The target is an HU family DNA-binding protein from Chloroflexota.

Target sequence: MSLNKNKMVREIGRRTRLKNRDVQLMLETLIDVWTEELVAGGRIELENFLVLETQTIDRGENAGTVGGKDAPRYVRRVVARGSKKMRGLLKYFVE

Starting minibinder: MSKDLKKFLIELFIYVLKELAKRLLKTFKEENEEGEYSELIFTINFDGDEFTLTFTFGPDDEDLEDLYDQIDESFEKFFEELMKAA

In silico complex, binder last:
């Protein structure tokens, strides 16, 4: 099973009848924009698809140790979930 | 909706998350100061099931290509589990 950009670009191009080059640019740009927002600690919500949010927790000098090593000072958590509608679509198809 | 569309949507979902993980890891690794470690945790909620992918990295880790391979492997395993549950 391939999870690569070229497969996504070709399938979207086929379904939309857009040129593959234009689809590639849009997909790359979308991911760039979302990356910038998540780095800034923002929230991304696309109705009917997904919700993304990131948290940065700085444990500081009091992080302590775990397993014989210093605990990580920074914890970055990305909460990624399918939207309610997206999860319903996937569940309905499978079950 | 067809099996083809469902498969495509799952593949798209995983592809997007994987690419975001790589870019977030790169950005956060570049923010680390000497001797610092960070964790990047993806908590993925899928119809009540929660899936957690954790990546730990610091300034002394191997180059980004090794970290990206770890991300690829983790998301490929996650995809396989989704296809079993789906």
């Amino acid at each position: 099973m391939s999870l690569n950009k070229n497969k996504m670009v070709r399938e979207i191009g086929r379904r939309t009848r857009l040129k593959n080059r234009d689809v590639q640019l849009m997909l790359e740009t979308l991911i760039d924009v979302w990356t910038e927002e998540l780095v800034a600690g923002g929230r991304i919500e696309l109705e009917n698809f997904l919700v993304l949010e990131t948290q940065t927790i700085d444990r500081g000098e009091n992080a302590g140790t775990v397993g014989g090593k210093d605990a990580p000072r920074y914890v970055r958590r990305v909460v990624a979930r399918g939207s309610k509608k997206m999860r319903g679509l996937l569940k309905y198809f499978v079950e | 909706m067809s099996k083809d569309l469902k498969k495509f949507l799952i593949e798209l979902f995983i592809y997007v998350l994987k690419e975001l993980a790589k870019r977030l890891l790169k950005t956060f690794k570049e923010e680390n100061e000497e001797g610092e470690y960070s964790e990047l945790i993806f908590t993925i909620n899928f119809d009540g099931d929660e899936f957690t992918l954790t990546f730990t990295f610091g300034p002394d880790d191997e180059d980004l290509e090794d970290l990206y391979d770890q991300i690829d492997e983790s998301f490929e395993k996650f995809f396989e589990e989704l296809m079993k549950a789906a």

Every structure and outcome here reflects how a computer model sees the interface, and none is a laboratory measurement.

Glu11→Met/Leu20→Ile/Ile41→Thr is predicted to render the binder neither more nor less potent than the starting design, which remains the template. Binder Met11 trades a salt bridge to target Lys7 for nonpolar contact with Met1 and Met8. Ile20 keeps target Trp34 and Leu38 but lets go of Thr35, while Thr41 preserves the backbone hydrogen bonds to target Arg76 and Val78. Gains and losses may cancel.

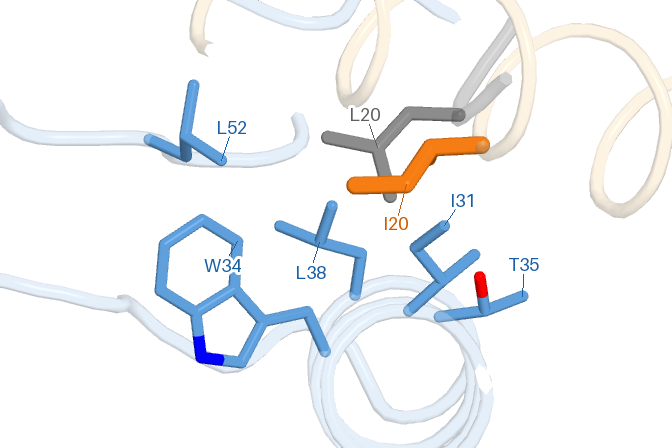
Leu20→Ile near target Ile31, Trp34, Thr35, Leu38 and Leu52, with the old side chain gray, the new one orange and target residues blue. Each close-up shows one of several predicted models, with close polar atoms joined by dashes; the text goes by what most predictions agree on, which may be fewer bonds.

The Glu19→Phe variant is modelled as binding less tightly than the template and is dropped. Binder Glu19 lies against target Ile31, which might seem to invite a hydrophobic partner, yet the variant cannot be placed reliably on the target. A rigid ring may not fit where flexible glutamate does.

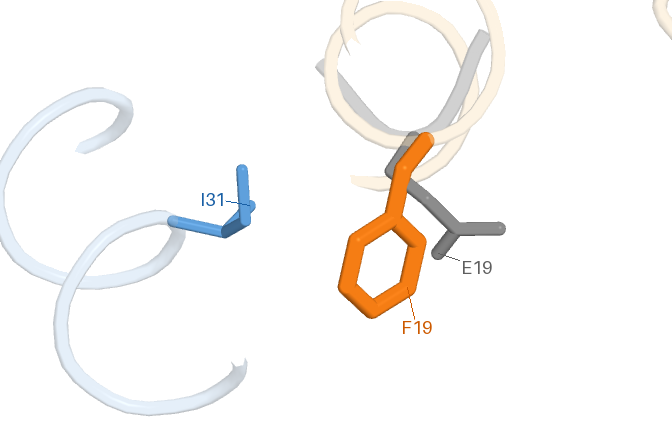
Glu19→Phe beside target Ile31.

Tyr15→Phe/Leu20→Gly/Glu36→Met/Phe42→Lys is expected to show weaker binding, so the template stays. No dependable complex emerges. In the template, binder Tyr15 reaches from target Lys5 and Met8 to Ile31, Leu20 meets Trp34, and Phe42 covers Val78. Glycine removes a side chain and tends to destabilize helices, while lysine brings charge to a nonpolar contact. Either could be responsible.

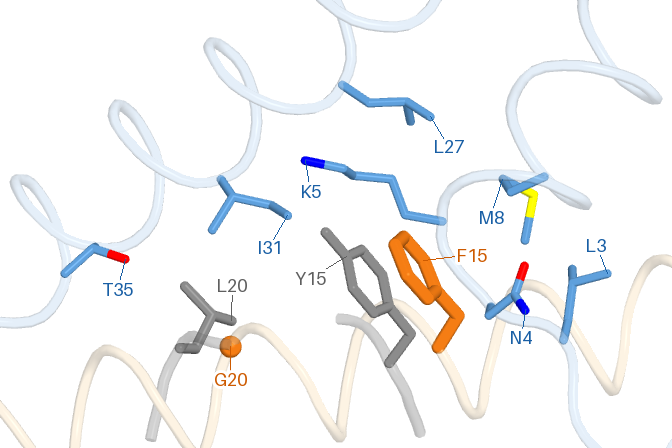
Tyr15→Phe and Leu20→Gly with target Lys5, Met8, Leu27, Ile31 and Thr35.

Glu80→Gln leaves predicted potency about where it was and is not adopted. Neither side chain, on the binder's second helix, holds a lasting contact with the target, so removing the charge appears to matter little here.

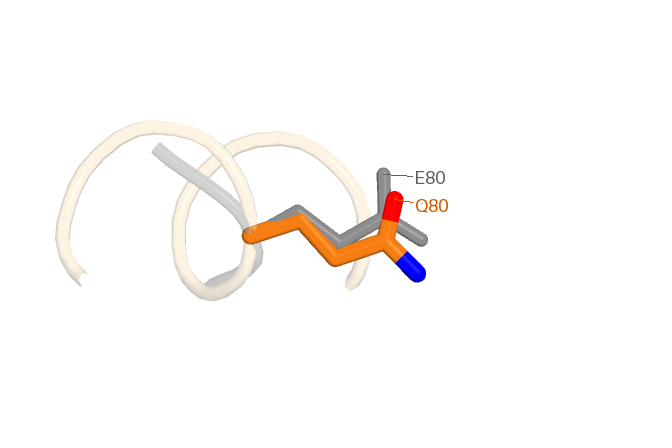
Glu80→Gln, with no target residue near enough to draw.

The Asp4→Glu/Leu12→Val/Val16→Trp/Phe28→Gln design binds less tightly in the prediction and is discarded. Its position on the target is uncertain. In the template, binder Leu12 touches target Met8 and Phe49, Val16 meets Trp34, and Phe28 rests against Arg76. Shrinking one hydrophobic residue while greatly enlarging its neighbor on the helix could spoil the fit, as could losing the ring at position 28.

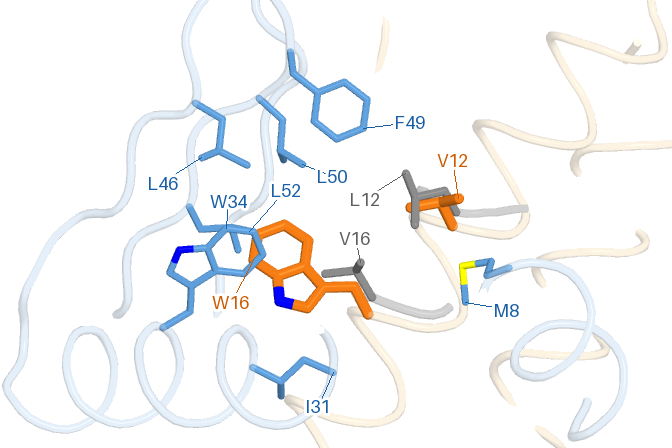
Val16→Trp and Leu12→Val among target Met8, Ile31, Trp34 and Phe49.

Glu11→Met/Ile41→Thr/Asp47→Leu/Ala86→Val should, by the model, bind on par with the template, which is retained. Binder Met11 and Leu47 give up salt bridges to target Lys7 and Lys91 and find nonpolar partners, Met8 and Leu90 among them. Thr41 loses target Arg77 but keeps its backbone bonds, which need no particular side chain. Val86 only grazes the target.

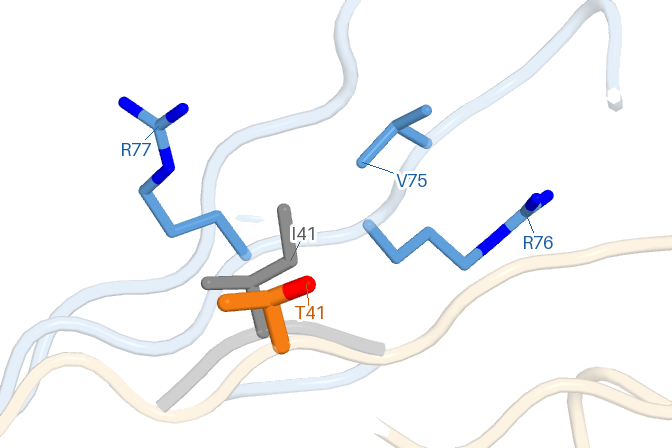
Ile41→Thr alongside target Val75, Arg76 and Arg77.

Met1→Trp/Lys6→Arg/Phe13→Ile/Leu20→Met makes the binder no more or less potent in the model, and the template stands. Binder Trp1 loses the contact with target Leu89, Arg6 adds Tyr92, and Ile13 shifts from Leu50 to Phe49. Met20 exchanges target Thr35 for Leu52 while staying against Trp34, suggesting that this pocket accepts several aliphatic shapes.

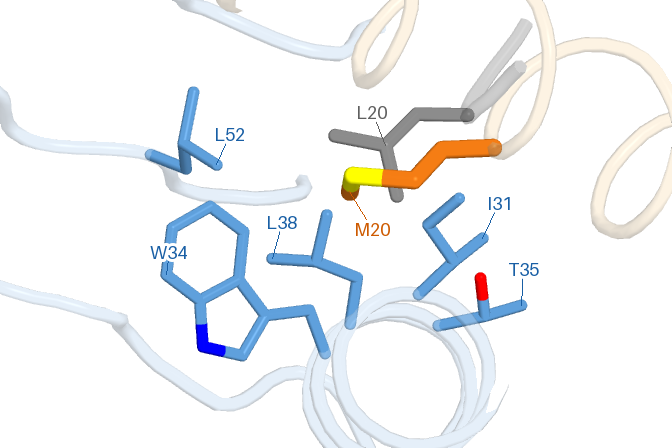
Leu20→Met near target Trp34, Thr35, Leu38 and Leu52.

The Val16→Leu/Glu36→Ile/Ala86→Phe variant is computed to bind about as tightly as the template and is set aside. Binder Leu16 adds target Ile31 to its Trp34 contact, and Ile36 finds Tyr74, but Phe86 has no steady partner and Leu12 loses target Phe49. Modest growth at position 16 seems tolerated.

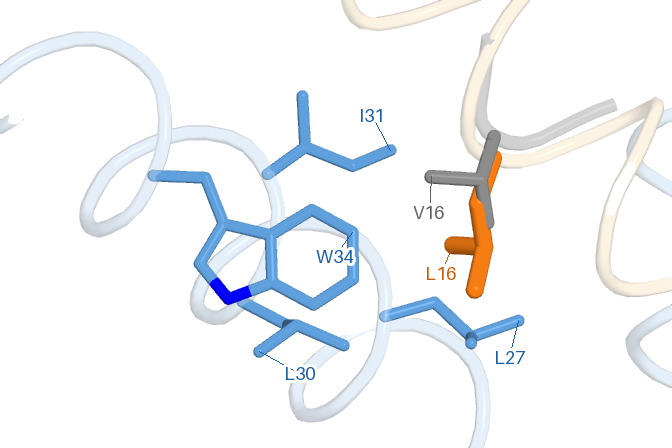
Val16→Leu near target Leu27, Leu30, Ile31 and Trp34.

For Leu24→Ala/Phe28→Gln/Ala86→Glu, the forecast is weaker binding, and the swaps are rejected. The model settles on no trustworthy arrangement. Alanine probably cannot reach target Leu38 as binder Leu24 does, and Glu86 puts a charge near the target's largely hydrophobic tail. Phe28→Gln has now appeared in two weakened designs, though never alone.

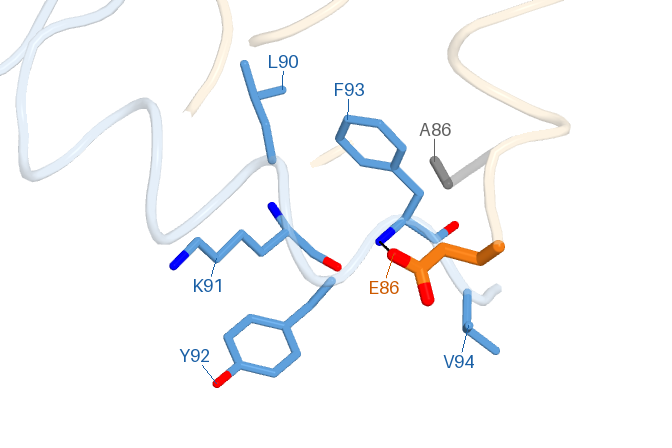
Ala86→Glu beside target Leu90, Phe93 and Val94.

Glu11→Met/Ser38→Met/Thr43→Ile/Ala86→Val renders predicted potency essentially unchanged, so nothing is carried forward. Binder Met11 touches target Met1, Leu3 and Met8, Met38 meets Tyr74, Ile43 adds Arg77, and Val86 reaches Phe93. Against this, the salt bridge to target Lys7 and binder Tyr15's contact with target Ile31 disappear. New contacts evidently do not guarantee a gain.

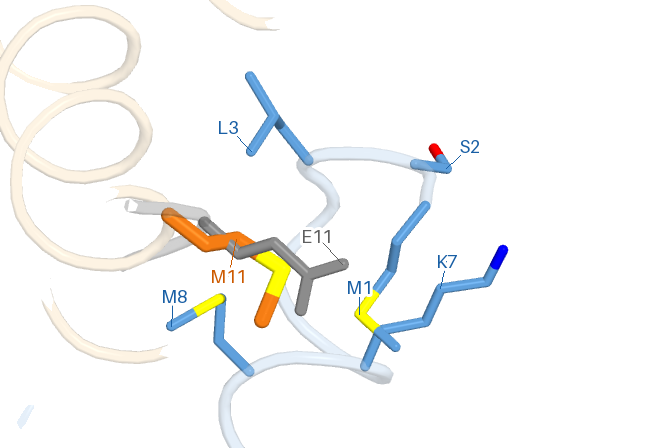
Glu11→Met with target Met1, Leu3, Lys7 and Met8.

The Leu9→Phe/Leu17→Tyr/Glu31→Tyr design is predicted to bind less tightly, leaving the template in place. It yields no reliable bound structure. Binder Leu9 and Leu17 sit against target Met86 and Ala80, where aromatic rings may be too bulky. The swap at position 31 also removes a salt bridge to target Arg76.

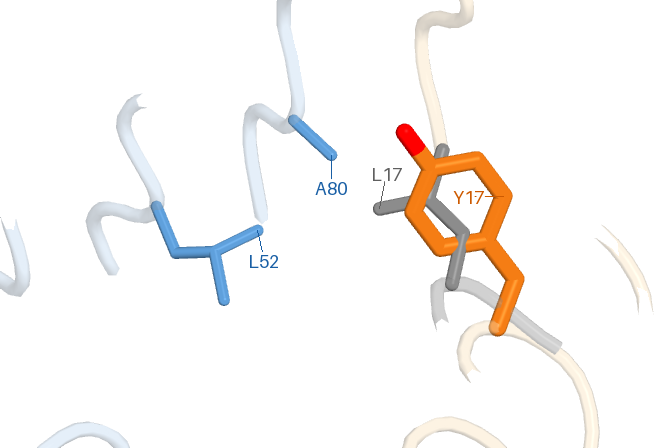
Leu17→Tyr near target Leu52 and Ala80.

Glu31→Gln is expected to show binding on par with the template and is not kept. The salt bridge to target Arg76 goes, binder Gln31 just brushes target Val39, and Phe28 gains contact with that same valine. This charge pair appears dispensable, so its loss alone is unlikely to explain the preceding design.

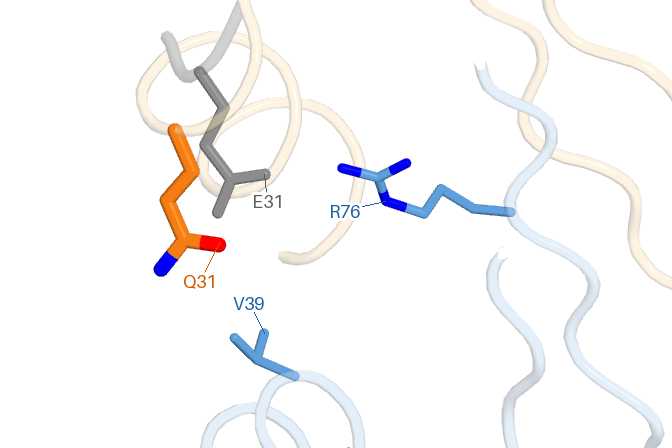
Glu31→Gln with target Val39 and Arg76.

Phe13→Ala/Ser38→Arg/Thr43→Ile/Ala86→Val renders the binder more potent in the prediction, and this design becomes the template. Binder Ala13 touches target Phe49 in place of Leu50, Arg38 lies against Tyr74, Ile43 adds Val79, and Val86 engages Phe93 and Val94. Binder Asn45 gains a backbone hydrogen bond to target Gly82, extending the strand pairing. Ile43 and Val86 were already present in a neutral design, which points toward Ala13, Arg38 or the combination. Perhaps the smaller residue at 13 lets the binder seat differently.

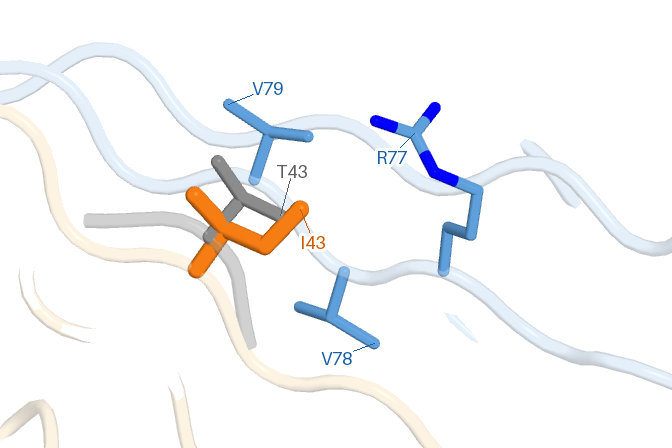
Thr43→Ile against target Arg77, Val78 and Val79.

The Leu20→Ile variant is modelled as binding about as tightly as this template, which is kept. Both side chains touch target Trp34 and Leu38, and nearby binder Leu17 picks up target Leu52. The two isomers seem to fill the space equally well here.

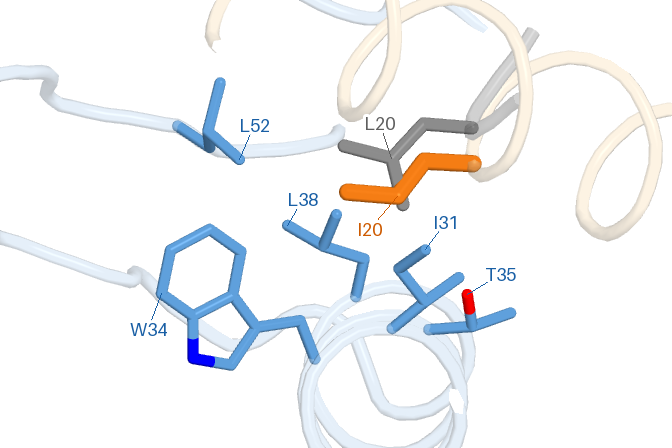
Leu20→Ile near target Trp34, Leu38 and Leu52.

Lys6→Ile/Glu11→Met/Leu24→Met is expected to show stronger binding and provides the new template. Binder Ile6 keeps target Leu89 and Phe93 without bringing a charge to them. Met11 gives up target Leu3 and Lys7 for Met8. Long, flexible Met24 adds target Thr35 and Val39 to Leu38 and Val78, bridging the target's helix and strand. That reach is a plausible source of the gain, although no swap is isolated.

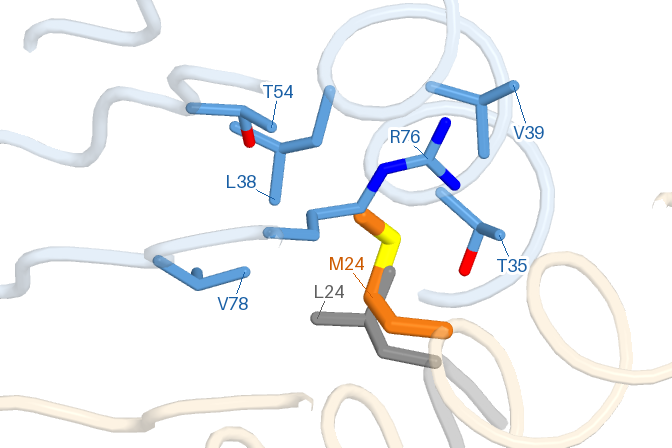
Leu24→Met among target Thr35, Leu38, Val39 and Val78.

Leu20→Ile, made on this template, raises predicted potency and is carried forward. Binder Ile20 retains target Trp34 and Leu38 and releases Thr35. Along the same helix, Leu9 gains target Phe49, Val16 gains Ile31 and Leu17 gains Leu52, while binder Phe46 loses Gly82 and Leu90. The branched side chain may suit its new neighbor Met24, one turn away, though the contacts do not settle this. A swap that is neutral in one background can help in another.

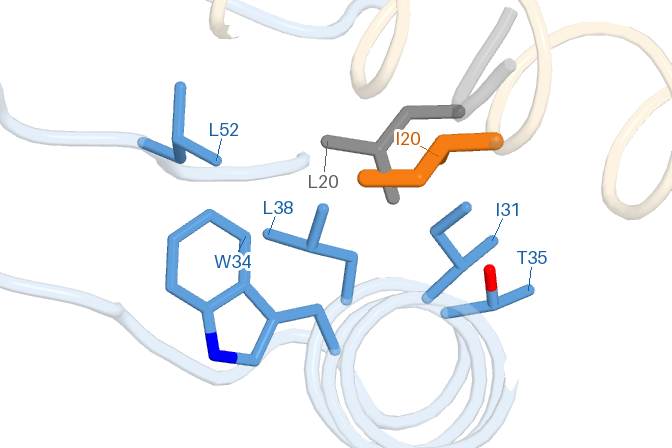
Leu20→Ile with target Ile31, Trp34, Thr35, Leu38 and Leu52.

The Ile41→Thr/Thr56→Ile/Pro59→Ser/Glu80→Gln design is computed to bind more tightly and replaces the template. Binder Thr41 sheds contact with target Val75 and Arg77 but keeps its backbone bonds. Ile56 makes firmer nonpolar contact with target Pro72, Gln80 hydrogen-bonds to the backbone of target Met1, and Ser59 stays clear of the interface. Binder Glu31 loses its salt bridge to target Arg76. The new contacts at 56 and 80 may explain the gain, but the credit cannot be divided.

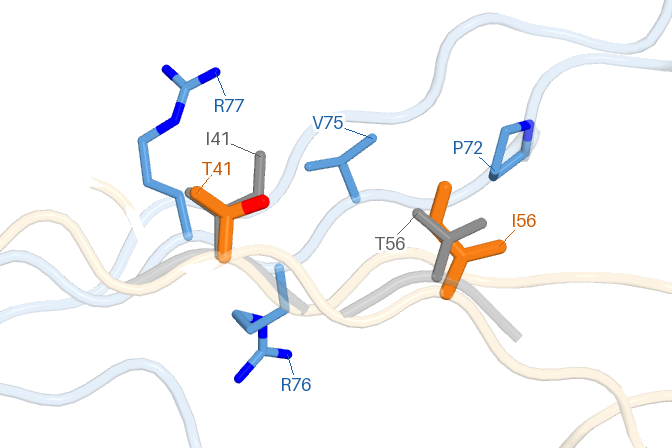
Ile41→Thr and Thr56→Ile beside target Pro72, Val75, Arg76 and Arg77.

This design is the best overall, with a confidently modelled interface and predicted binding far stronger than at the start.

Final sequence: MSKDLIKFLIMLAIYVLKEIAKRMLKTFKEENEEGEYRELTFIINFDGDEFTLTFIFGSDDEDLEDLYDQIDESFEKFFQELMKAV

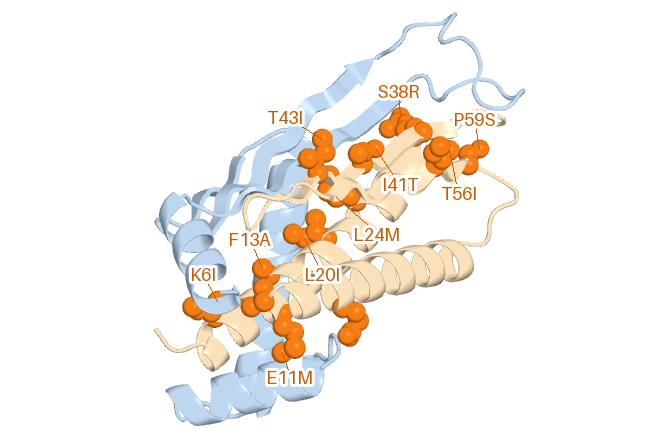
The final complex, with the target pale blue, the binder pale orange and side chains that differ from the start as orange spheres.

The predictions favor a binder that lays a largely hydrophobic helix across this target and pairs a strand with it. On the helix, binder Phe8, Met11, Leu12 and Tyr15 gather around target Met8. Medium aliphatic side chains suit binder positions 16, 17, 20 and 24, facing target Ile31, Trp34, Leu38, Val39 and Leu52, with isoleucine preferred at 20 in the background containing Met24. Binder Arg23 supplies a positive charge for target Asp32, and nonpolar Ile6, Ile10 and Val86 cover target Leu90.

On the strand, binder positions 39, 41, 43 and 45 hydrogen-bond to the target backbone from Tyr74 to Gly82. Strand-forming residues such as threonine and isoleucine fit at 41 and 43, with hydrophobic Phe42 over target Val78 and acidic Glu39 paired with target Arg59. Salt bridges to target Lys7, Arg76 and Lys91 appear expendable.

The clearest thing to avoid is phenylalanine at binder position 19. With less certainty, because these swaps came in groups, the predictions also disfavor large rings at 9, 16 and 17, very small residues at 20 and 24, and polar replacements for Phe28 or Phe42.